# Fitting a minibinder to a DUF4325 surface

How does a small helical protein grip a surface where arginines sit beside acidic residues, with hydrophobic side chains and exposed backbone close by? A charge that suits one neighbour may repel the next. That is the problem posed by our target, a bacterial DUF4325 domain-containing protein.

Here is the target: MSYTIDLELYRTKGAKIFTGRDRGREVRIACKIDSVAEQYDKIDIIIPSDLFSINPSFFEELFINVVKKYKEDKFYEKFNFMNKGEYPYEKPLKEAIKRILRENTALD

And here is our 65-residue starting binder: NEERFRRYRRAYEEFERKLMSGEFKNAEEALRAMQEIQRKYGFELDEDEKQDIRDVFEAYKKLNQ

The predicted pose of the binder on its target:
């Protein structure tokens, strides 16, 4: 059983950019991604066709809880990304996951 | 809450309008403009978010080459 989160529903009509921690947090709360991930084995994330940027800070806040809970491999098993366009979302997503899972050395 | 998120949304919409109008000559101008917008709406960017804004400008520039 899968569930669909369509990012088109979470942007101002015509907006081409998803950026900012506050925006990522807003979308995380609005789409209920944390509870949806507990209820469904597969979550389809739809990336709108006309974006030219999704920044790592946005993905970081959107996915922070599910990435911490499931870790990288399980996260990718649960979350299927359906890109309607050509924006290369994989790089900023990988960076966001790396930031979420980063273990700081004990240097500060 | 919804009112706080609405203010954040307006700030990013204002920034995007300025970017798409071709107003900025370089990434630092885009960052400076976003920082002024953030001050207007009462919040700050961290260093990762500042770099994200520079990257947004560079993406815009490549799209318009």
């Amino acid at each position: 059983m899968s569930y669909t989160i369509d990012l088109e529903l979470y942007r101002t009509k015509g907006a081409k950019i998803f950026t900012g921690r506050d925006r990522g947090r807003e979308v995380r709360i609005a789409c209920k991604i944390d509870s949806v991930a507990e209820q469904y084995d597969k979550i389809d994330i739809i990336i709108p066709s006309d974006l030219f940027s999704i920044n790592p800070s946005f993905f970081e806040e959107l996915f922070i809880n599910v990435v911490k809970k499931y870790k990288e491999d399980k996260f990718y098993e649960k979350f299927n990304f359906m890109n309607k366009g050509e924006y290369p979302y994989e790089k900023p997503l990988k960076e966001a996951i790396k930031r979420i899972l980063r273990e700081n050395t004990a240097l500060d | 809450n919804e009112e706080r998120f609405r203010r954040y949304r307006r700030a990013y919409e204002e920034f995007e309008r300025k970017l798409m109008s071709g107003e900025f000559k370089n990434a630092e101008e885009a960052l400076r403009a976003m920082q002024e917008i953030q001050r207007k709406y009462g919040f700050e960017l961290d260093e990762d978010e500042k770099q994200d804004i520079r990257d947004v400008f560079e993406a815009y520039k490549k799209l318009n080459q």

All the structures and binding outcomes we discuss are computed predictions, with no experiment behind them.

The binder meets the target through helix 1, helix 3 and the loop before helix 3. Each design mutates the running best and is compared with it.

## V56I

We begin on binder helix 3, where V56 rests against target I17. Isoleucine is predicted to leave binding about the same, so we keep the starting design. The larger side chain also reaches target T19 and N55, with no evident payoff.

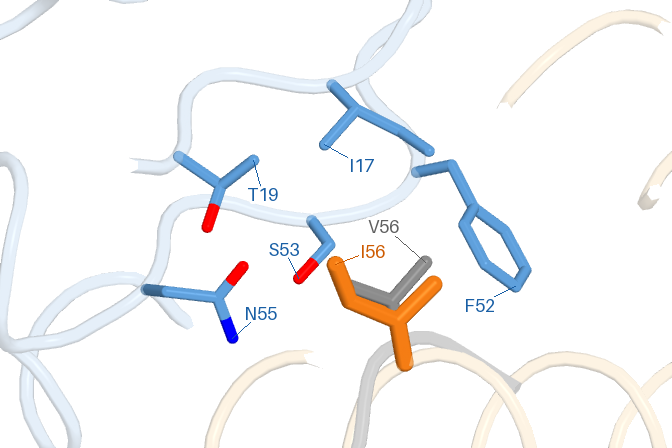
V56I, with the old side chain gray, the new one orange, and target residues including I17, T19 and N55 blue. Here and below, any dashes link polar atoms that lie close in one sampled model; a bond that most other predictions lack is treated as absent in the text.

## D46Y

In the binder's loop, D46 lies against target R21 and forms a salt bridge with it. Tyrosine here is predicted to weaken binding greatly. The binder cannot be placed reliably, so we can only infer that the arginine needs a small, negative partner.

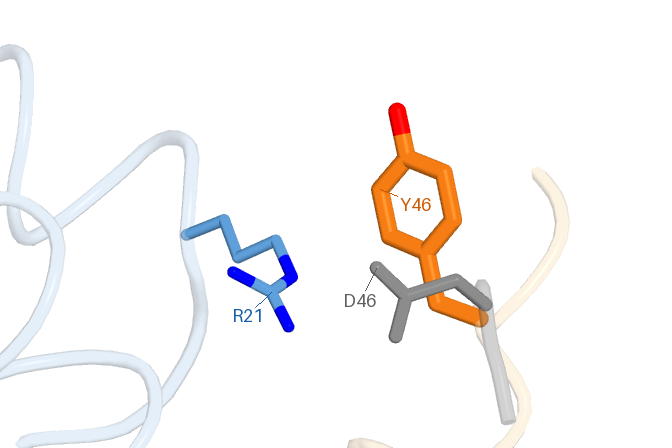
D46Y beside target R21.

## R9H

On helix 1, binder R9 pairs with target E26 but sits near the target's positive R23. Histidine is expected to hurt. It hydrogen-bonds to both residues, which suggests that easing the repulsion does not repay the lost salt bridge.

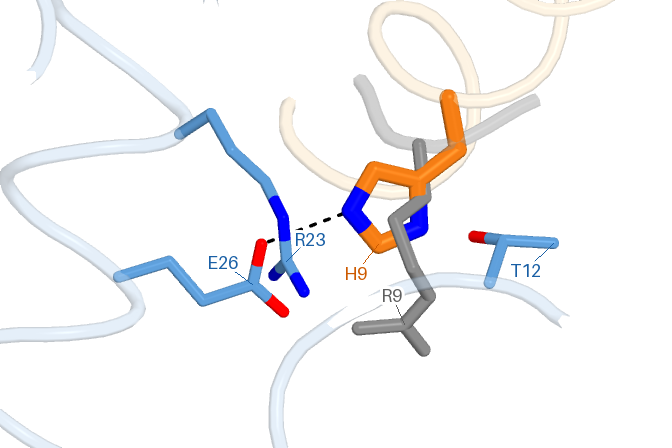
R9H with target T12, R23 and E26.

## F5Y and R9H

Now the same replacement of the E26-pairing arginine comes with a mutation of binder F5, which touches target E26 and I29. The pair is predicted to be harmful. Y5 loses I29, and H9 again offers E26 only a hydrogen bond. Either loss could contribute.

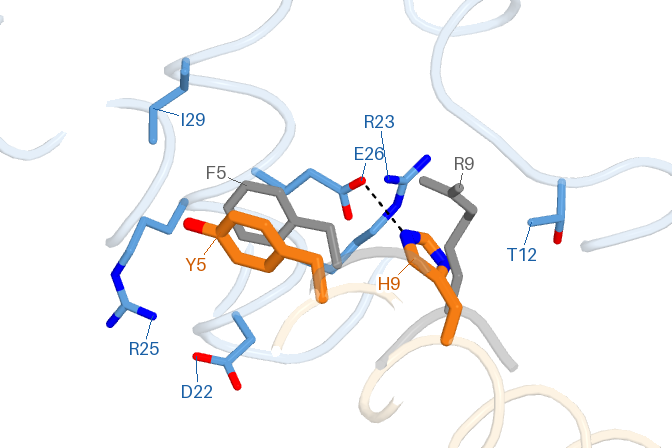
F5Y and R9H near target R23, E26 and I29.

## D52E

On helix 3, binder D52 touches target N55 and hydrogen-bonds to the side chain and backbone of S57. Lengthening it to glutamate is predicted to strengthen binding, and this becomes the running best. E52 keeps those contacts, packs against target P56 and S57, and forms a salt bridge with R99. The extra methylene probably lets the carboxylate serve both serine and arginine.

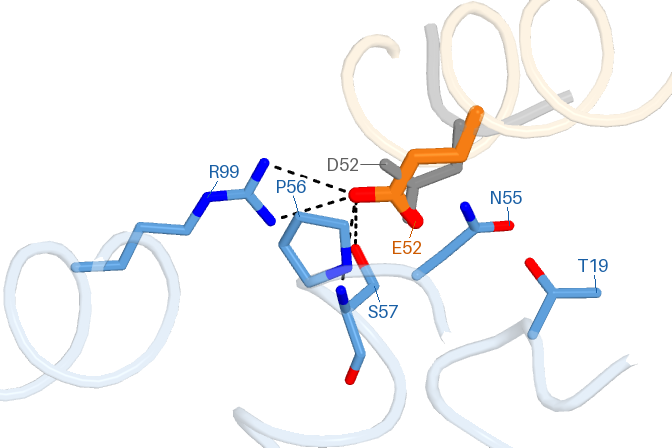
D52E among target N55, P56, S57 and R99.

## F5E and L63E

Two hydrophobic binder residues become glutamate: F5, against target E26 and I29, and L63, against target F52. This design is expected to hurt badly. E5 puts negative charge beside E26, binder R9 loses its salt bridge there, and E63 lies against an aromatic ring. Both placements look unfavorable, and we cannot divide the blame.

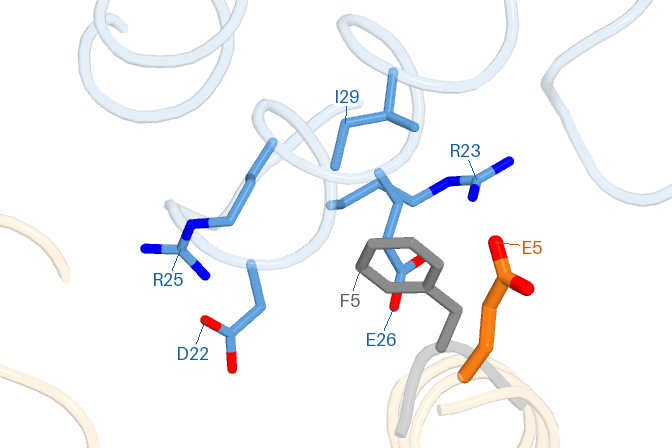
F5E with target D22, E26 and I29.

## E52Y

We return to binder E52, with its hydrogen bonds to target S57 and salt bridge to R99, and try tyrosine. The prediction is much weaker binding, with no dependable arrangement of the complex. A bulky, neutral ring presumably cannot do the carboxylate's work.

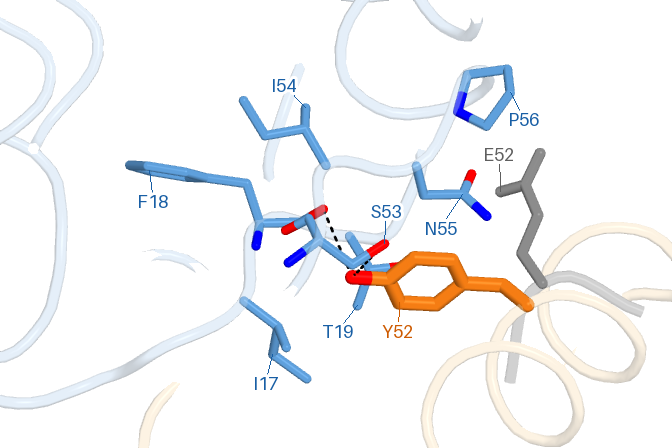
E52Y near target T19, N55 and P56.

## V56I in the presence of E52

Binder V56 still touches target I17, and we try isoleucine again. This time it is predicted to be helpful, and we carry it forward. I56 adds target T19 and N55 just as before, so those contacts do not explain the difference. Perhaps binder E52, a helical turn away and also touching N55, makes the extra packing more useful.

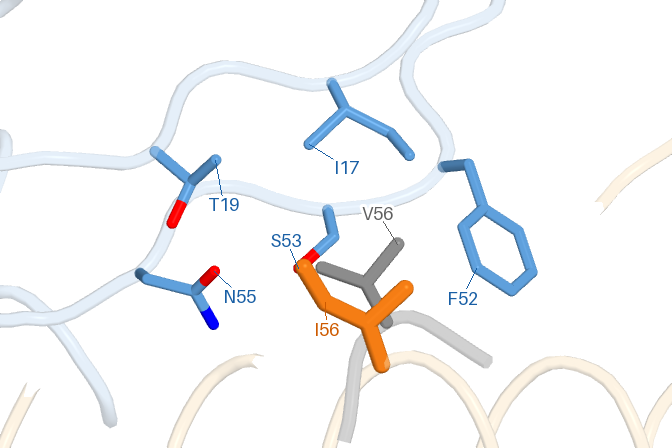
V56I with target I17, T19, F52 and N55.

## Y60W

Farther along helix 3, binder Y60 leans on target F52. Tryptophan is predicted to be harmless but no improvement, so tyrosine stays. W60 meets the same phenylalanine, and the larger ring apparently adds little.

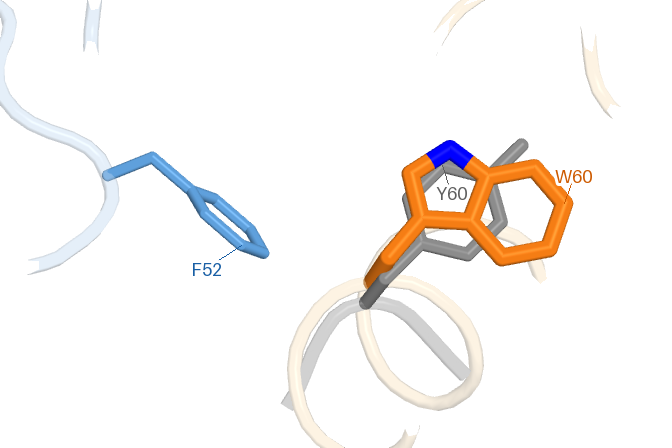
Y60W beside target F52.

## E49M and A59P

Both mutations fall in helix 3, where binder E49 touches target R21 and hydrogen-bonds to its backbone, and binder A59 touches target F52. Together they are predicted to be very harmful, and no trustworthy pose emerges. Methionine lacks the carboxylate, while proline tends to break helices, so either could be responsible.

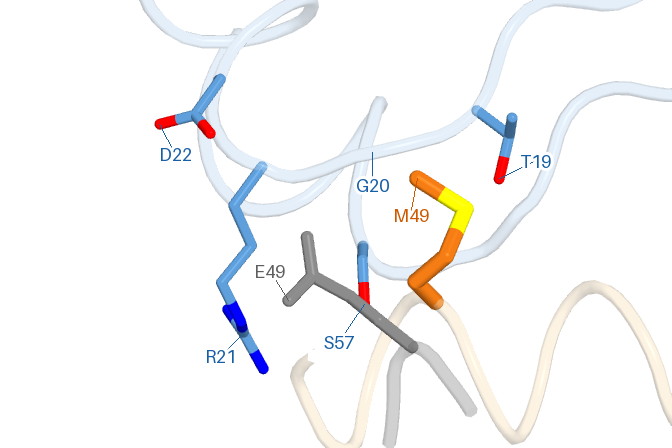
E49M, laid onto the earlier design's pose, near target G20, R21 and D22.

## E16M

On helix 1, binder E16 lies along target A15, K16 and I17, hydrogen-bonding to the K16 backbone. With methionine, predicted binding is essentially unchanged, and the running best stands. M16 contacts target I17 and F52, plausibly an even trade of polar contact for hydrophobic packing.

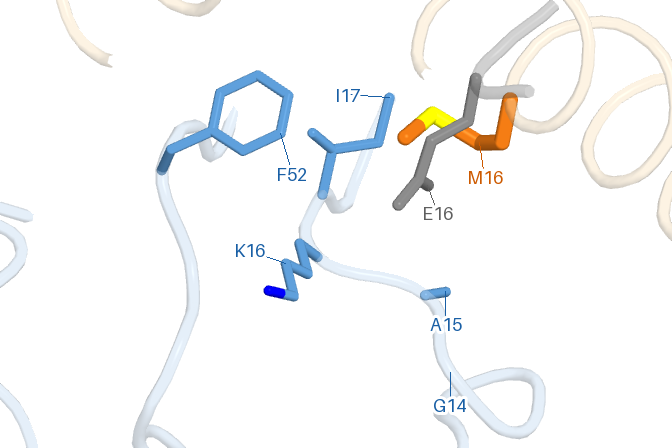
E16M with target K16, I17 and F52.

## D46E and E49D

Binder D46 pairs with the charge of target R21, while binder E49 bonds to that residue's backbone. Here we exchange their lengths. Binding is predicted to weaken sharply. E46 only grazes R21, and D49 merely brushes target S57. Since both charges are preserved, reach and geometry seem to matter.

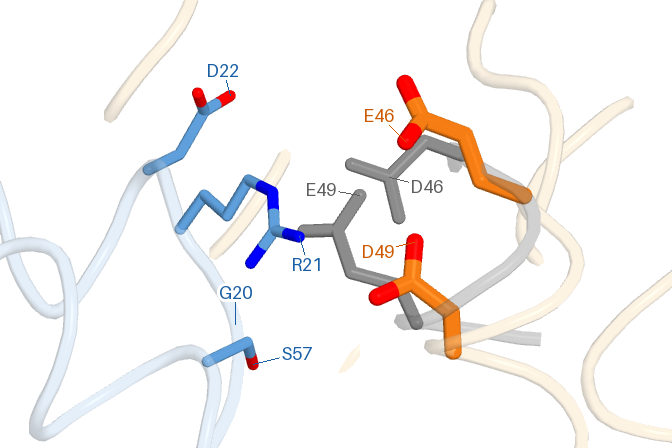
D46E and E49D around target R21 and S57.

## R9E and D48E

Next we reverse the charge of binder R9, the partner of target E26, and lengthen binder D48, which bridges target R21 and R99 from helix 3. The combination is expected to hurt. E9 hydrogen-bonds to target T12 but abandons E26, while E48 keeps both bridges and adds target R102. The lost E26 pairing is the likelier cause, in line with R9H, though neither mutation is tested alone.

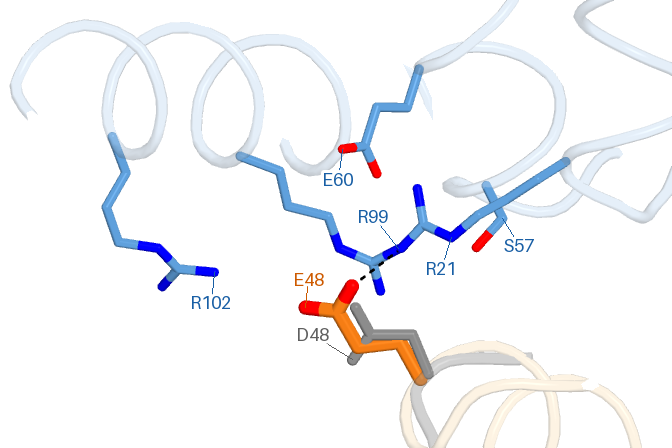
D48E among target R21, R99 and R102.

## Y8S and E16M

On helix 1, binder Y8, which touches target D22, shrinks to serine, and methionine again replaces E16 beside target A15, K16 and I17. The pair is predicted to strengthen binding, and both join the running best. S8 still touches D22, M16 meets I17 and F52, and binder R4 packs against D22 with a salt bridge. E16M alone gives that bridge too, without benefit, so serine seems to make the difference, alone or with methionine. Perhaps it lets R4 settle closer.

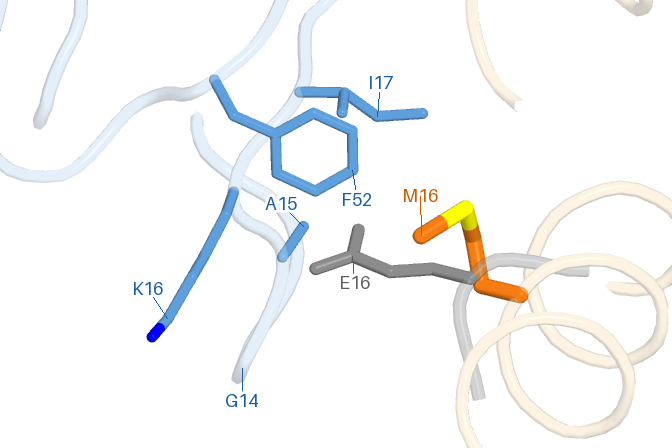
E16M near target A15, K16, I17 and F52.

## D48G and Y60W

Binder D48, between target R21 and R99, becomes glycine, while binder Y60, on target F52, becomes tryptophan. This design is predicted to be harmful. W60 keeps its contact, but G48 has no lasting partner. Because Y60W looks harmless in its earlier design, suspicion falls on the missing salt bridges.

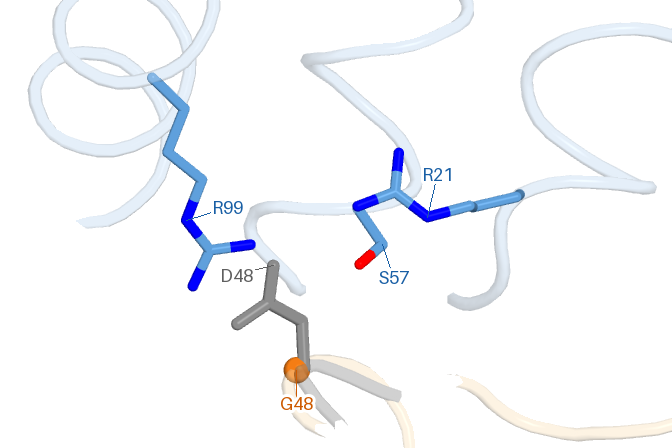
D48G with target R21, S57 and R99.

## I37L and D48G

Glycine again replaces the arginine-bridging D48, now with a mutation of binder I37, on helix 2 and without steady target contact. Weaker binding is predicted, so the running best is unchanged. Neither new residue holds on to the target. The shared D48G is the likely cause, through lost charge or a more flexible helix.

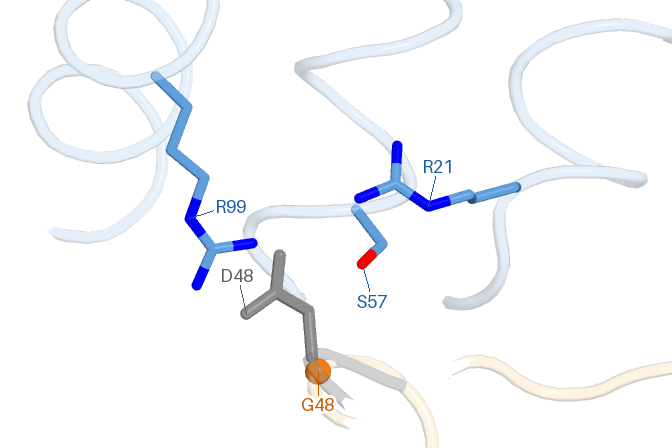
D48G beside target R21 and R99.

## D52E, V56I, Y8S and E16M together

The overall best design carries these four mutations and is predicted to bind far better than the start.

Its sequence is: NEERFRRSRRAYEEFMRKLMSGEFKNAEEALRAMQEIQRKYGFELDEDEKQEIRDIFEAYKKLNQ

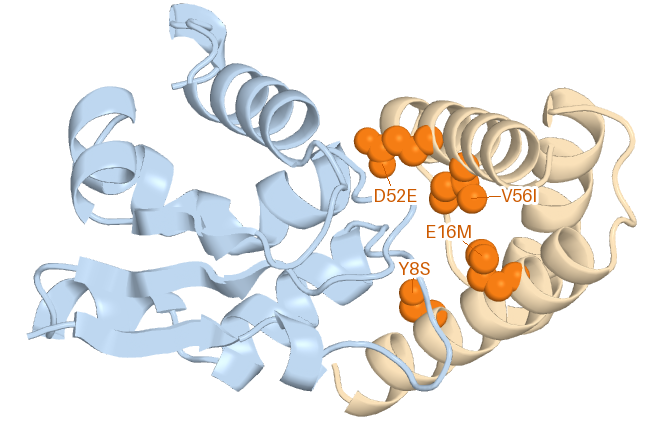
The final complex, with the target pale blue, the binder pale orange and the side chains that differ from the start as orange spheres.

So what does this target want? The predictions favor carboxylates of the appropriate length: binder D46 and E49 at target R21, binder D48 between target R21 and R99, and binder E52 reaching target S57 and R99.

Next to that, they favor a hydrophobic cluster, with binder M16, I56, A59, Y60 and L63 around target F52. Along helix 1, they favor F5 against target E26 and I29, R9 paired with target E26, and, alongside M16, a small serine at position 8 near the bridge from binder R4 to target D22.

They argue against replacing the acids around R21 and R99 with aromatics or glycine, swapping the lengths at binder positions 46 and 49, or giving up R9. On evidence from paired mutations only, they also discourage acids at hydrophobic contacts and proline within helix 3.